Researcher: The site on this holo-[acyl-carrier-protein] synthase from an Acidimicrobiaceae bacterium mixes greasy side chains with arginines, acids and exposed loop backbone. How can a 90-residue minibinder satisfy them all?

The target sequence is: MSTRSSILFKVVSIRTGIDILEVHRMRESILRTPNLRERLFFESEISFAYARANPYGALAARFCAKEAAMKALGKGMRGARFREIEVIRLPTGEPTLRFFGGAKETFLELGVVSLSVSMSHSETIASALCAFVIDEEVTPRS

The starting design is: MSESSEIAKRFARSLMEYMKEDMAILKSIREEQRERGGSYTESERKEINEILDLMMEDAEEYREVAKEIGDEEGLKEVKAIIAFIKEFRQ

Predicted complex (target, then binder):
């Protein structure tokens, strides 16, 4: 490995989002407004959640993940919608996000080089954190 | 709107915020064109049409949610947005 005596600094920034939600609020909203479930979630997310012992905890966590991702994307002139952000699992079982439509455009424009999402829930509380690492390496222009 | 509709309200609020931001962008593009004179550029027309299409989709979804939760104020507000979209397209 050839290393120069001077080290080039890689400029990165981190964009984050976090959200928290009481599980009962998700349950009550879905039960009273059933179409809301399909407005918020992909069929894959619904199927996963309803296979769990606590489906509303799993849904609440995914709602939080989507909200966290929206916050990390920033104020979207393109309207990052809940159905533009999908929580999926990698073959390793690790959760990640897939973006569509305007959310995908914003994600690509930011130049995200690494994404992490973490979700958790108890019987009563769900939360999620989303972090984007962005390569801010800038070529000077005059 | 009831507390049991909290998630539906949060969903609808995000749509309304995006529609209002889009409306501001469209108004800015229109003001710039009026000051400059002439027609919209091809790039401007493409951007306008994309924004209007997204706004209409959001407005239709907002209206459905507002009906489901009984948000009469929201229904009035989205009607105004739909009227703006239709007027802007002319």
């Amino acid at each position: 490995m050839s290393t120069r005596s001077s080290i080039l600094f890689k400029v990165v920034s981190i964009r984050t989002g976090i959200d928290i939600l009481e599980v009962h609020r998700m349950r009550e909203s879905i039960l009273r407004t059933p179409n809301l479930r399909e407005r918020l979630f992909f069929e894959s997310e619904i199927s996963f959640a309803y296979a769990r012992a606590n489906p509303y905890g799993a849904l609440a966590a995914r709602f939080c993940a989507k909200e966290a991702a929206m916050k990390a994307l920033g104020k979207g002139m393109r309207g990052a919608r809940f159905r533009e952000i999908e929580v999926i699992r990698l073959p390793t079982g690790e959760p990640t996000l897939r973006f569509f439509g305007g959310a995908k455009e914003t994600f690509l424009e930011l130049g995200v080089v690494s994404l992490s999402v973490s979700m958790s829930h108890s019987e009563t509380i769900a939360s999620a954190l989303c972090a984007f690492v962005i390569d801010e390496e800038v070529t000077p222009r005059s | 709107m009831s507390e049991s509709s909290e998630i539906a309200k949060r969903f609808a609020r995000s749509l309304m915020e995006y529609m209002k931001e889009d409306m501001a962008i469209l108004k800015s593009i229109r003001e710039e064109q009026r000051e400059r004179g002439g027609s919209y550029t091809e790039s401007e027309r493409k951007e306008i049409n994309e924004i209007l299409d997204l706004m209409m989709e959001d407005a239709e979804e907002y209206r459905e949610v507002a009906k489901e939760i009984g948000d009469e104020e929201g229904l009035k507000e989205v009607k105004a947005i739909i009227a703006f979209i239709k007027e802007f397209r002319q």

Modeller: We can compare each mutant with the running best, initially the starting design. All structures and binding outcomes here are computed, not measured.

Researcher: Do A8->R in the binder's helix 1, with V65->L and E68->K in helix 2, strengthen its hold?

Modeller: No, predicted binding gets much weaker. A8 lay against target L36, while V65 and E68 met target R39, the latter through a salt bridge. No reliable pose emerges, but adding positive charge near that arginine is plausibly unfavorable.

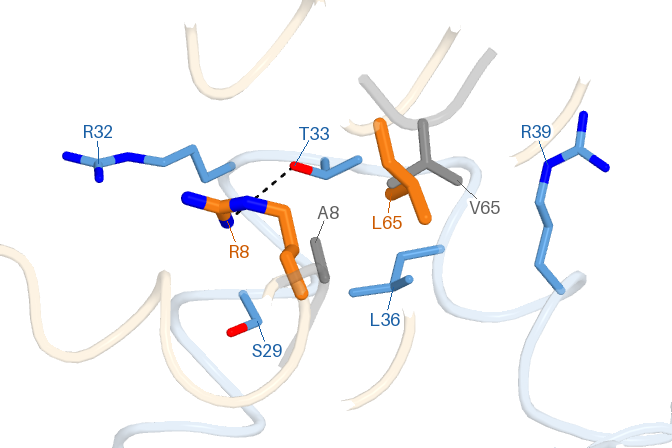
A8->R and V65->L near target L36 and R39, with old side chains gray, new ones orange and target residues blue. These views use one predicted model apiece and draw its polar contacts as dashes; the discussion ignores those that don't recur across predictions.

Researcher: What is the expected outcome of I7->N in helix 1 with L54->I in helix 2?

Modeller: Probably greatly diminished binding. I7 nestled among target L21, M26, L36 and F63, whereas L54 only grazed target R78 and R81. The mutant cannot be placed confidently; I suspect polar asparagine suits that greasy patch poorly.

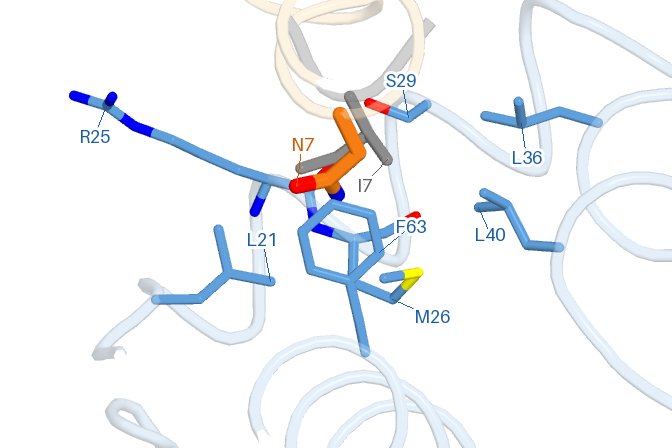
I7->N beside target L21, M26, L36 and F63.

Researcher: Would Y18->N in helix 1 strengthen the grip?

Modeller: Yes, it strengthens predicted binding and becomes the running best. Like tyrosine, asparagine rests against target G79, but its short amide also hydrogen-bonds to the backbone of target A80, which likely explains the gain.

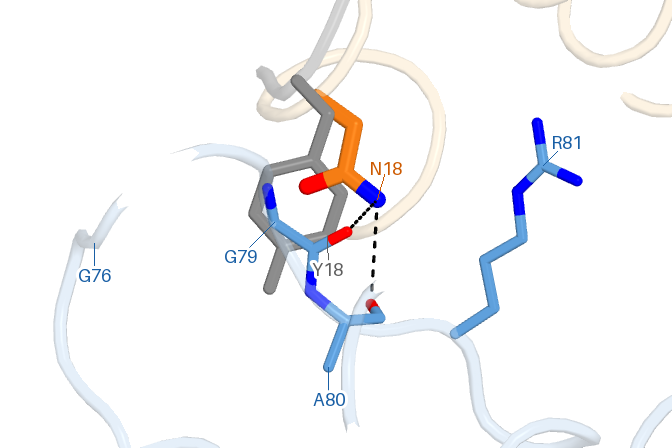
Y18->N beside target G79 and A80.

Researcher: Do E6->Q and F11->A, both in helix 1, tighten the hold?

Modeller: No, modelled binding is far weaker. Position 6 trades its salt bridge with target R25 for a hydrogen bond. F11 touched target L36, R39, L40 and F82, but alanine reaches only F82, probably leaving a cavity. Binder N18 also loses its backbone bond.

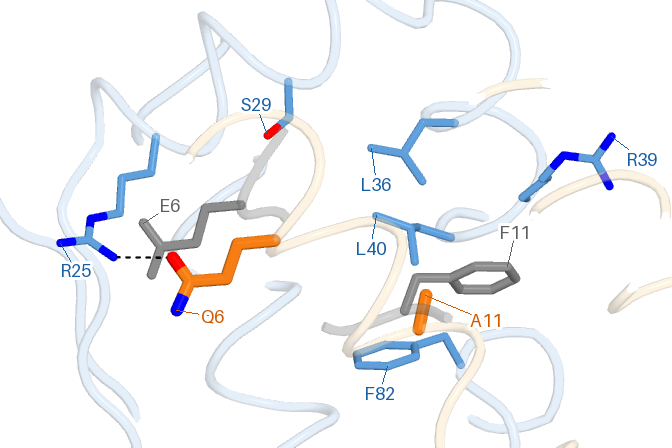
F11->A and E6->Q with target R25, L36, L40 and F82.

Researcher: What should we expect from R10->M and N18->G in helix 1?

Modeller: Probably much poorer binding. Methionine still touches target F63 but cannot replace arginine's salt bridges to target D19 and E67. Glycine gives up the bond to target A80. Either loss could be responsible.

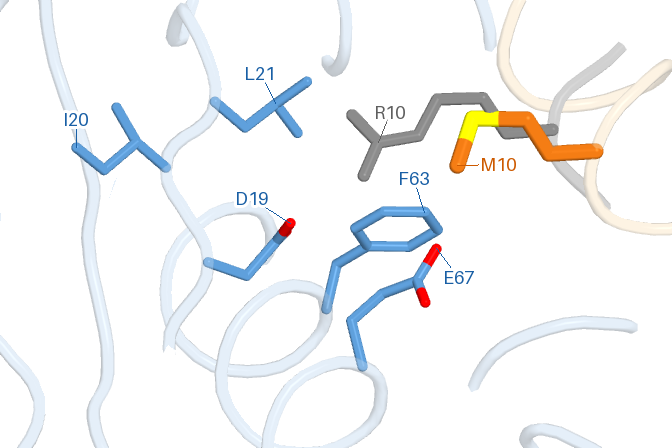
R10->M near target D19, F63 and E67.

Researcher: Would E6->K with F11->E improve the grip?

Modeller: No, the predicted grip weakens sharply, with no dependable pose. Lysine would face target R25 with a like charge, and glutamate would put a charge among the target leucines that phenylalanine covered. Both seem costly.

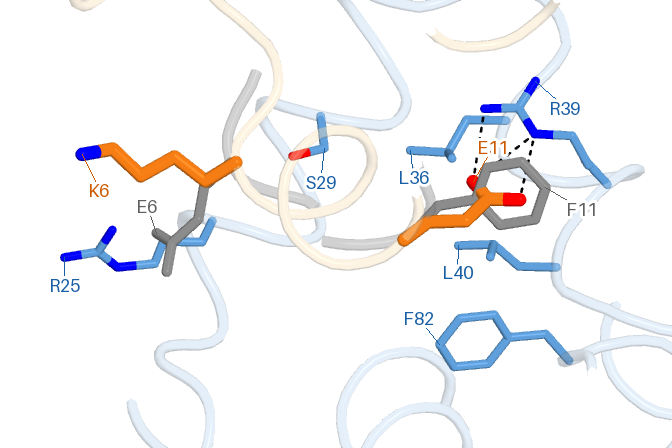
F11->E and E6->K with target R25, L36, L40 and F82.

Researcher: Do F11->W and S14->H in helix 1 strengthen the hold?

Modeller: No, computed binding gets weaker. Tryptophan keeps phenylalanine's partners, and histidine reaches target E67, M70 and F82 where serine made little contact. However, binder E61 loses its salt bridge to target R39, and E68 its bond to target N35. The added bulk may displace helix 2.

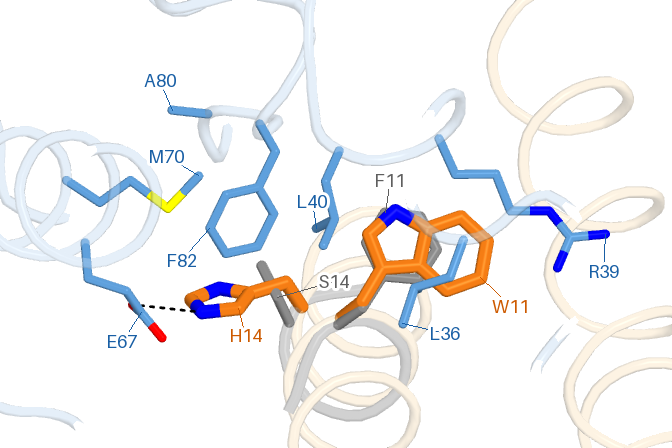
F11->W and S14->H among target L36, E67, M70 and F82.

Researcher: What is the expected outcome of E3->Q in the opening loop, I7->F, and D58->E in helix 2?

Modeller: Probably far weaker binding. Position 3 hardly meets target R25 either way. Phenylalanine gains R25 but loses target L36 and the backbone bond to target S29. Position 58 still touches target R81, though the salt bridge passes to binder E61, and N18 loses its backbone bond. The ring may fit poorly, but it is not isolated here.

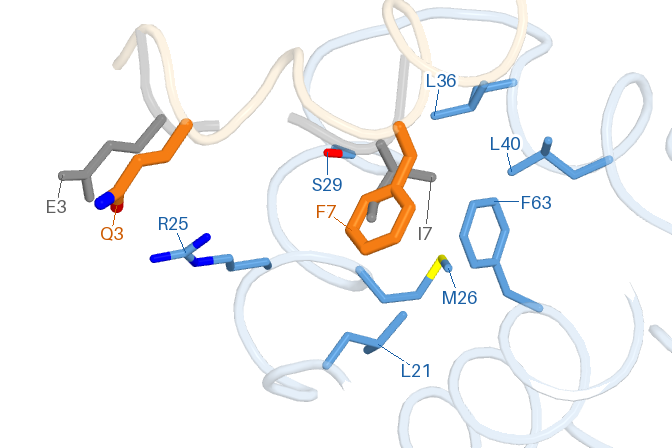
I7->F and E3->Q near target R25, S29 and L36.

Researcher: Would E6->Y and S14->N, with E64->A in helix 2, strengthen the grip?

Modeller: Yes, predicted binding strengthens, making this the running best. Tyrosine exchanges the salt bridge with target R25 for packing against R25 and L21. Asparagine touches target F82 and bonds to the A80 backbone. Alanine surrenders a salt bridge to target R39. The new contacts apparently outweigh the losses, though no single replacement can take the credit.

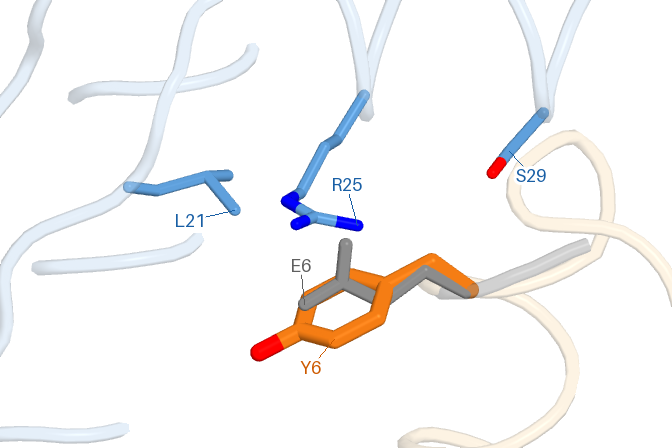
E6->Y beside target L21 and R25.

Researcher: Does D58->N strengthen the hold?

Modeller: No, predicted binding stays roughly where it was. The salt bridge to target R81 becomes a hydrogen bond, while binder E57 pairs with that arginine, perhaps compensating. D58 stays.

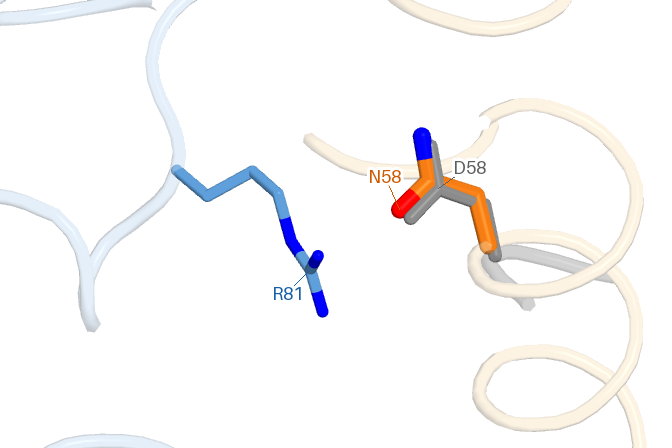
D58->N beside target R81.

Researcher: What is expected of E57->S in helix 2?

Modeller: Probably unchanged binding. With D58 present, neither glutamate nor serine makes lasting contact with the target, so E57 remains.

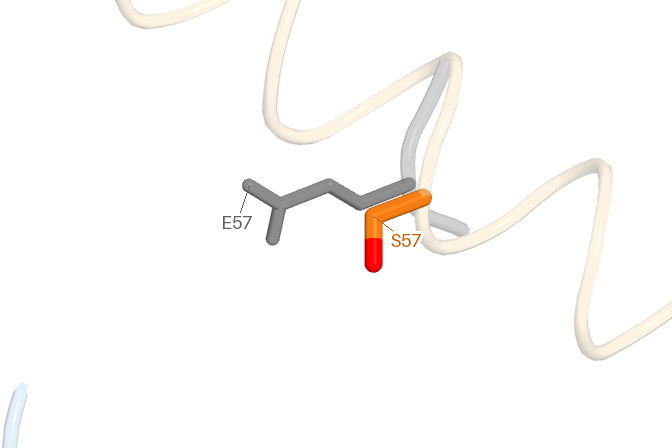
E57->S, with no target residue close enough to draw.

Researcher: Would S4->F in the opening loop, with R10->H, improve the grip?

Modeller: No, the modelled grip is much weaker. Phenylalanine still lies against target R32 but loses serine's hydrogen bonds to R32 and S29. Histidine retains target F63 and hydrogen-bonds to E67, yet the salt bridges go. Being shorter and mostly neutral, it probably substitutes poorly for arginine.

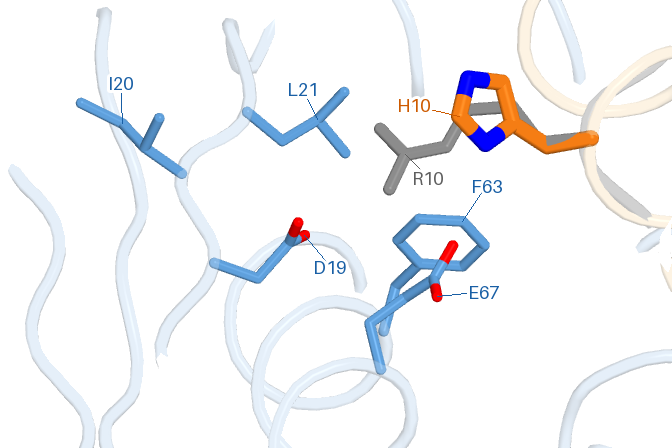
R10->H near target D19, F63 and E67.

Researcher: Do D22->Q and I25->F in helix 1 strengthen the hold?

Modeller: Yes, predicted binding improves, and this becomes the running best. Both old residues merely brushed the target's loop. The longer glutamine bonds to the backbone of target M77, and phenylalanine packs against that methionine. Binder I51 also meets M77, E50 pairs with target R78, and N14 reaches target M70. Together the replacements seem to extend the interface.

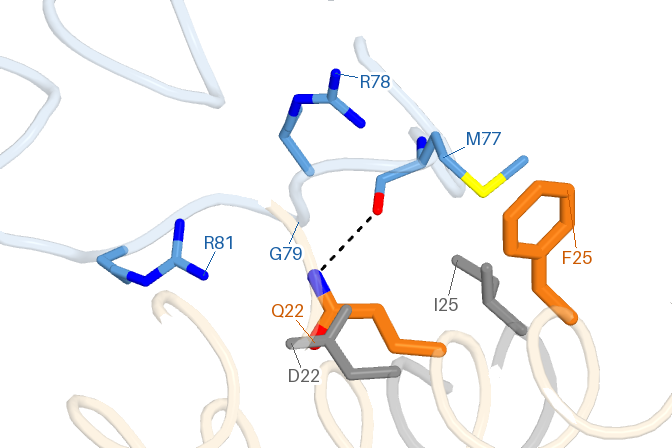
D22->Q and I25->F beside target M77 and R78.

Researcher: What is the expected outcome of S5->T in the opening loop?

Modeller: Probably unchanged binding. Serine skims target S29, and threonine skims S29 and R32, so the extra methyl finds little to cover. S5 is kept.

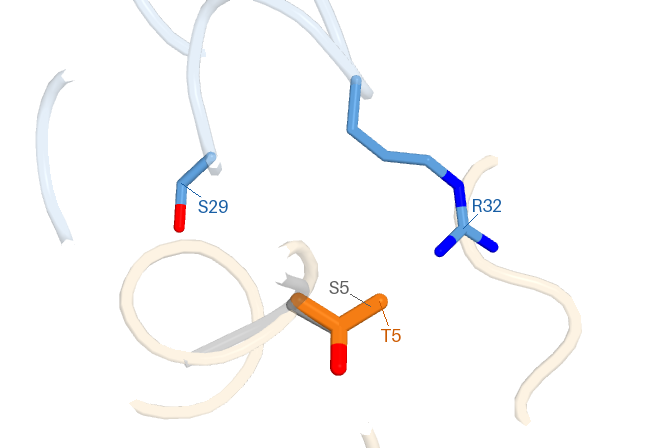
S5->T near target S29 and R32.

Researcher: Would E3->D with I7->F strengthen the grip?

Modeller: No, it weakens the predicted grip. Aspartate gains a salt bridge to target R25 but sits near the like-charged target E28. Phenylalanine again loses target L36, as does binder F11, and Y6 loses target L21. That suggests the ring disturbs neighboring packing.

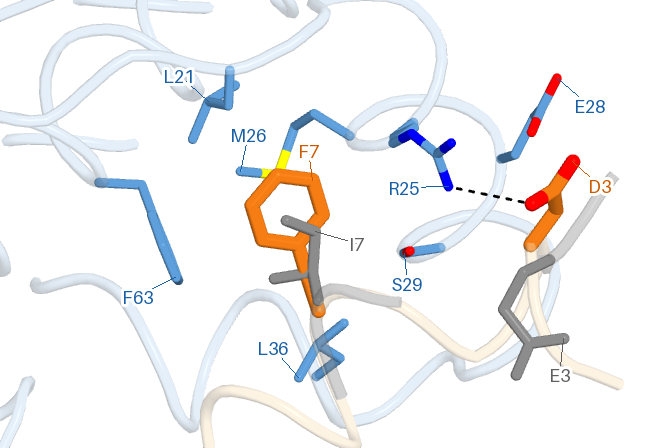
I7->F and E3->D with target L21, R25, E28 and L36.

Researcher: Does F25->Y tighten the hold?

Modeller: No, computed binding is about the same, and F25 stays. Either ring covers target M77, and the hydroxyl adds no apparent bond. Elsewhere, binder E3 gains a salt bridge while F11 and I51 lose some packing.

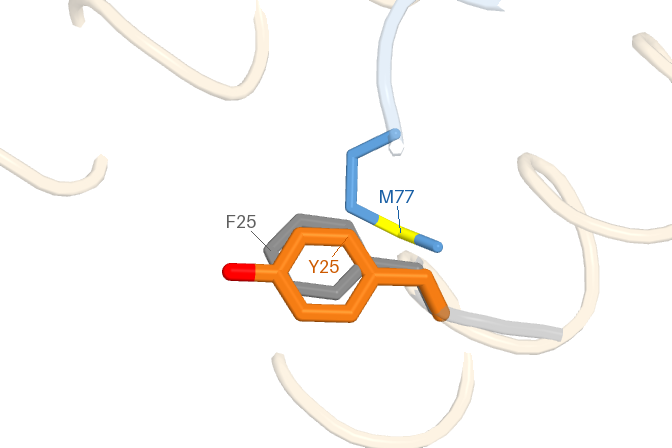
F25->Y beside target M77.

Researcher: What should we expect from I7->V and R10->Y, with I51->D in helix 2?

Modeller: Probably diminished binding. Valine keeps isoleucine's partners. Tyrosine lies against target F63 and E67 without arginine's salt bridges. Aspartate swaps packing on target M77 for a salt bridge to R78, and binder Q22 loses its backbone bond. The losses at position 10 and around M77 are the likelier causes.

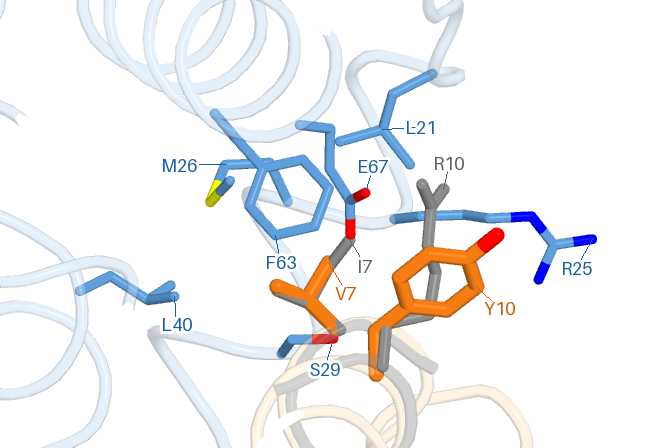
I7->V and R10->Y near target L21, M26, F63 and E67.

Researcher: Would S4->K strengthen the grip?

Modeller: No, predicted binding stays roughly level, so S4 remains. Lysine still touches target R32 but drops serine's hydrogen bonds, while binder Y6 gains a backbone bond to target S29. Serine's bonds thus look replaceable, which points toward R10->H in the mutant that included S4->F.

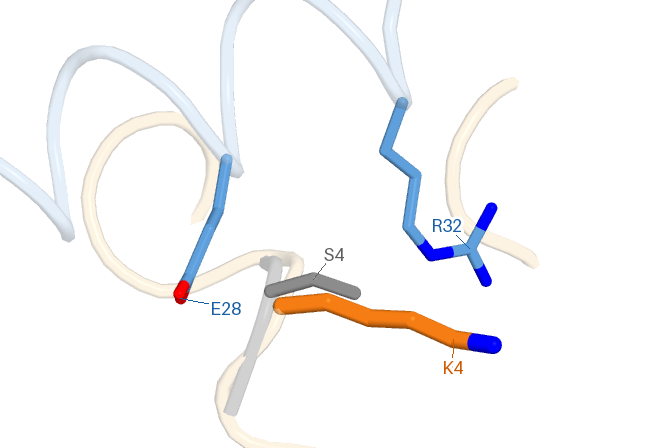
S4->K near target E28 and R32.

Researcher: Which design comes out best overall?

Modeller: The one carrying E6->Y, S14->N, Y18->N, D22->Q, I25->F and E64->A. It has a confidently modelled interface and is predicted to bind far better than the start.

Its sequence is: MSESSYIAKRFARNLMENMKEQMAFLKSIREEQRERGGSYTESERKEINEILDLMMEDAEEYRAVAKEIGDEEGLKEVKAIIAFIKEFRQ

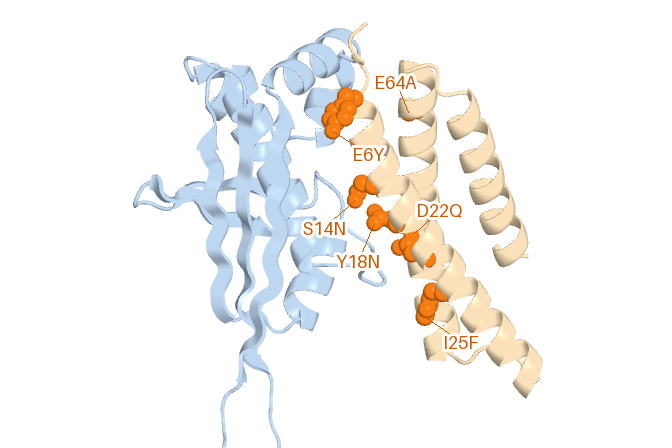
The final complex, with the target pale blue, the binder pale orange and side chains changed from the start as orange spheres.

Researcher: So what does this target want from a binder?

Modeller: The predictions favor a hydrophobic anchor on helix 1, with binder I7 and F11 covering the target's L21, M26, L36, L40 and F63, and Y6 alongside. Binder R10 supplies a long, positive side chain for target D19 and E67. Amides at binder positions 14, 18 and 22 bond to the target's backbone at A80 and M77, and an aromatic ring at 25 covers M77. On helix 2, binder E50, D58, E61 and E68 face the target's arginines, though not every acid appears necessary.

The predictions disfavor polar or bulkier residues at binder position 7, shrinking, charging or enlarging F11, removing R10, and adding positive charge near target R25 or R39. Those warnings are inferences, since each comes from mutants with several replacements.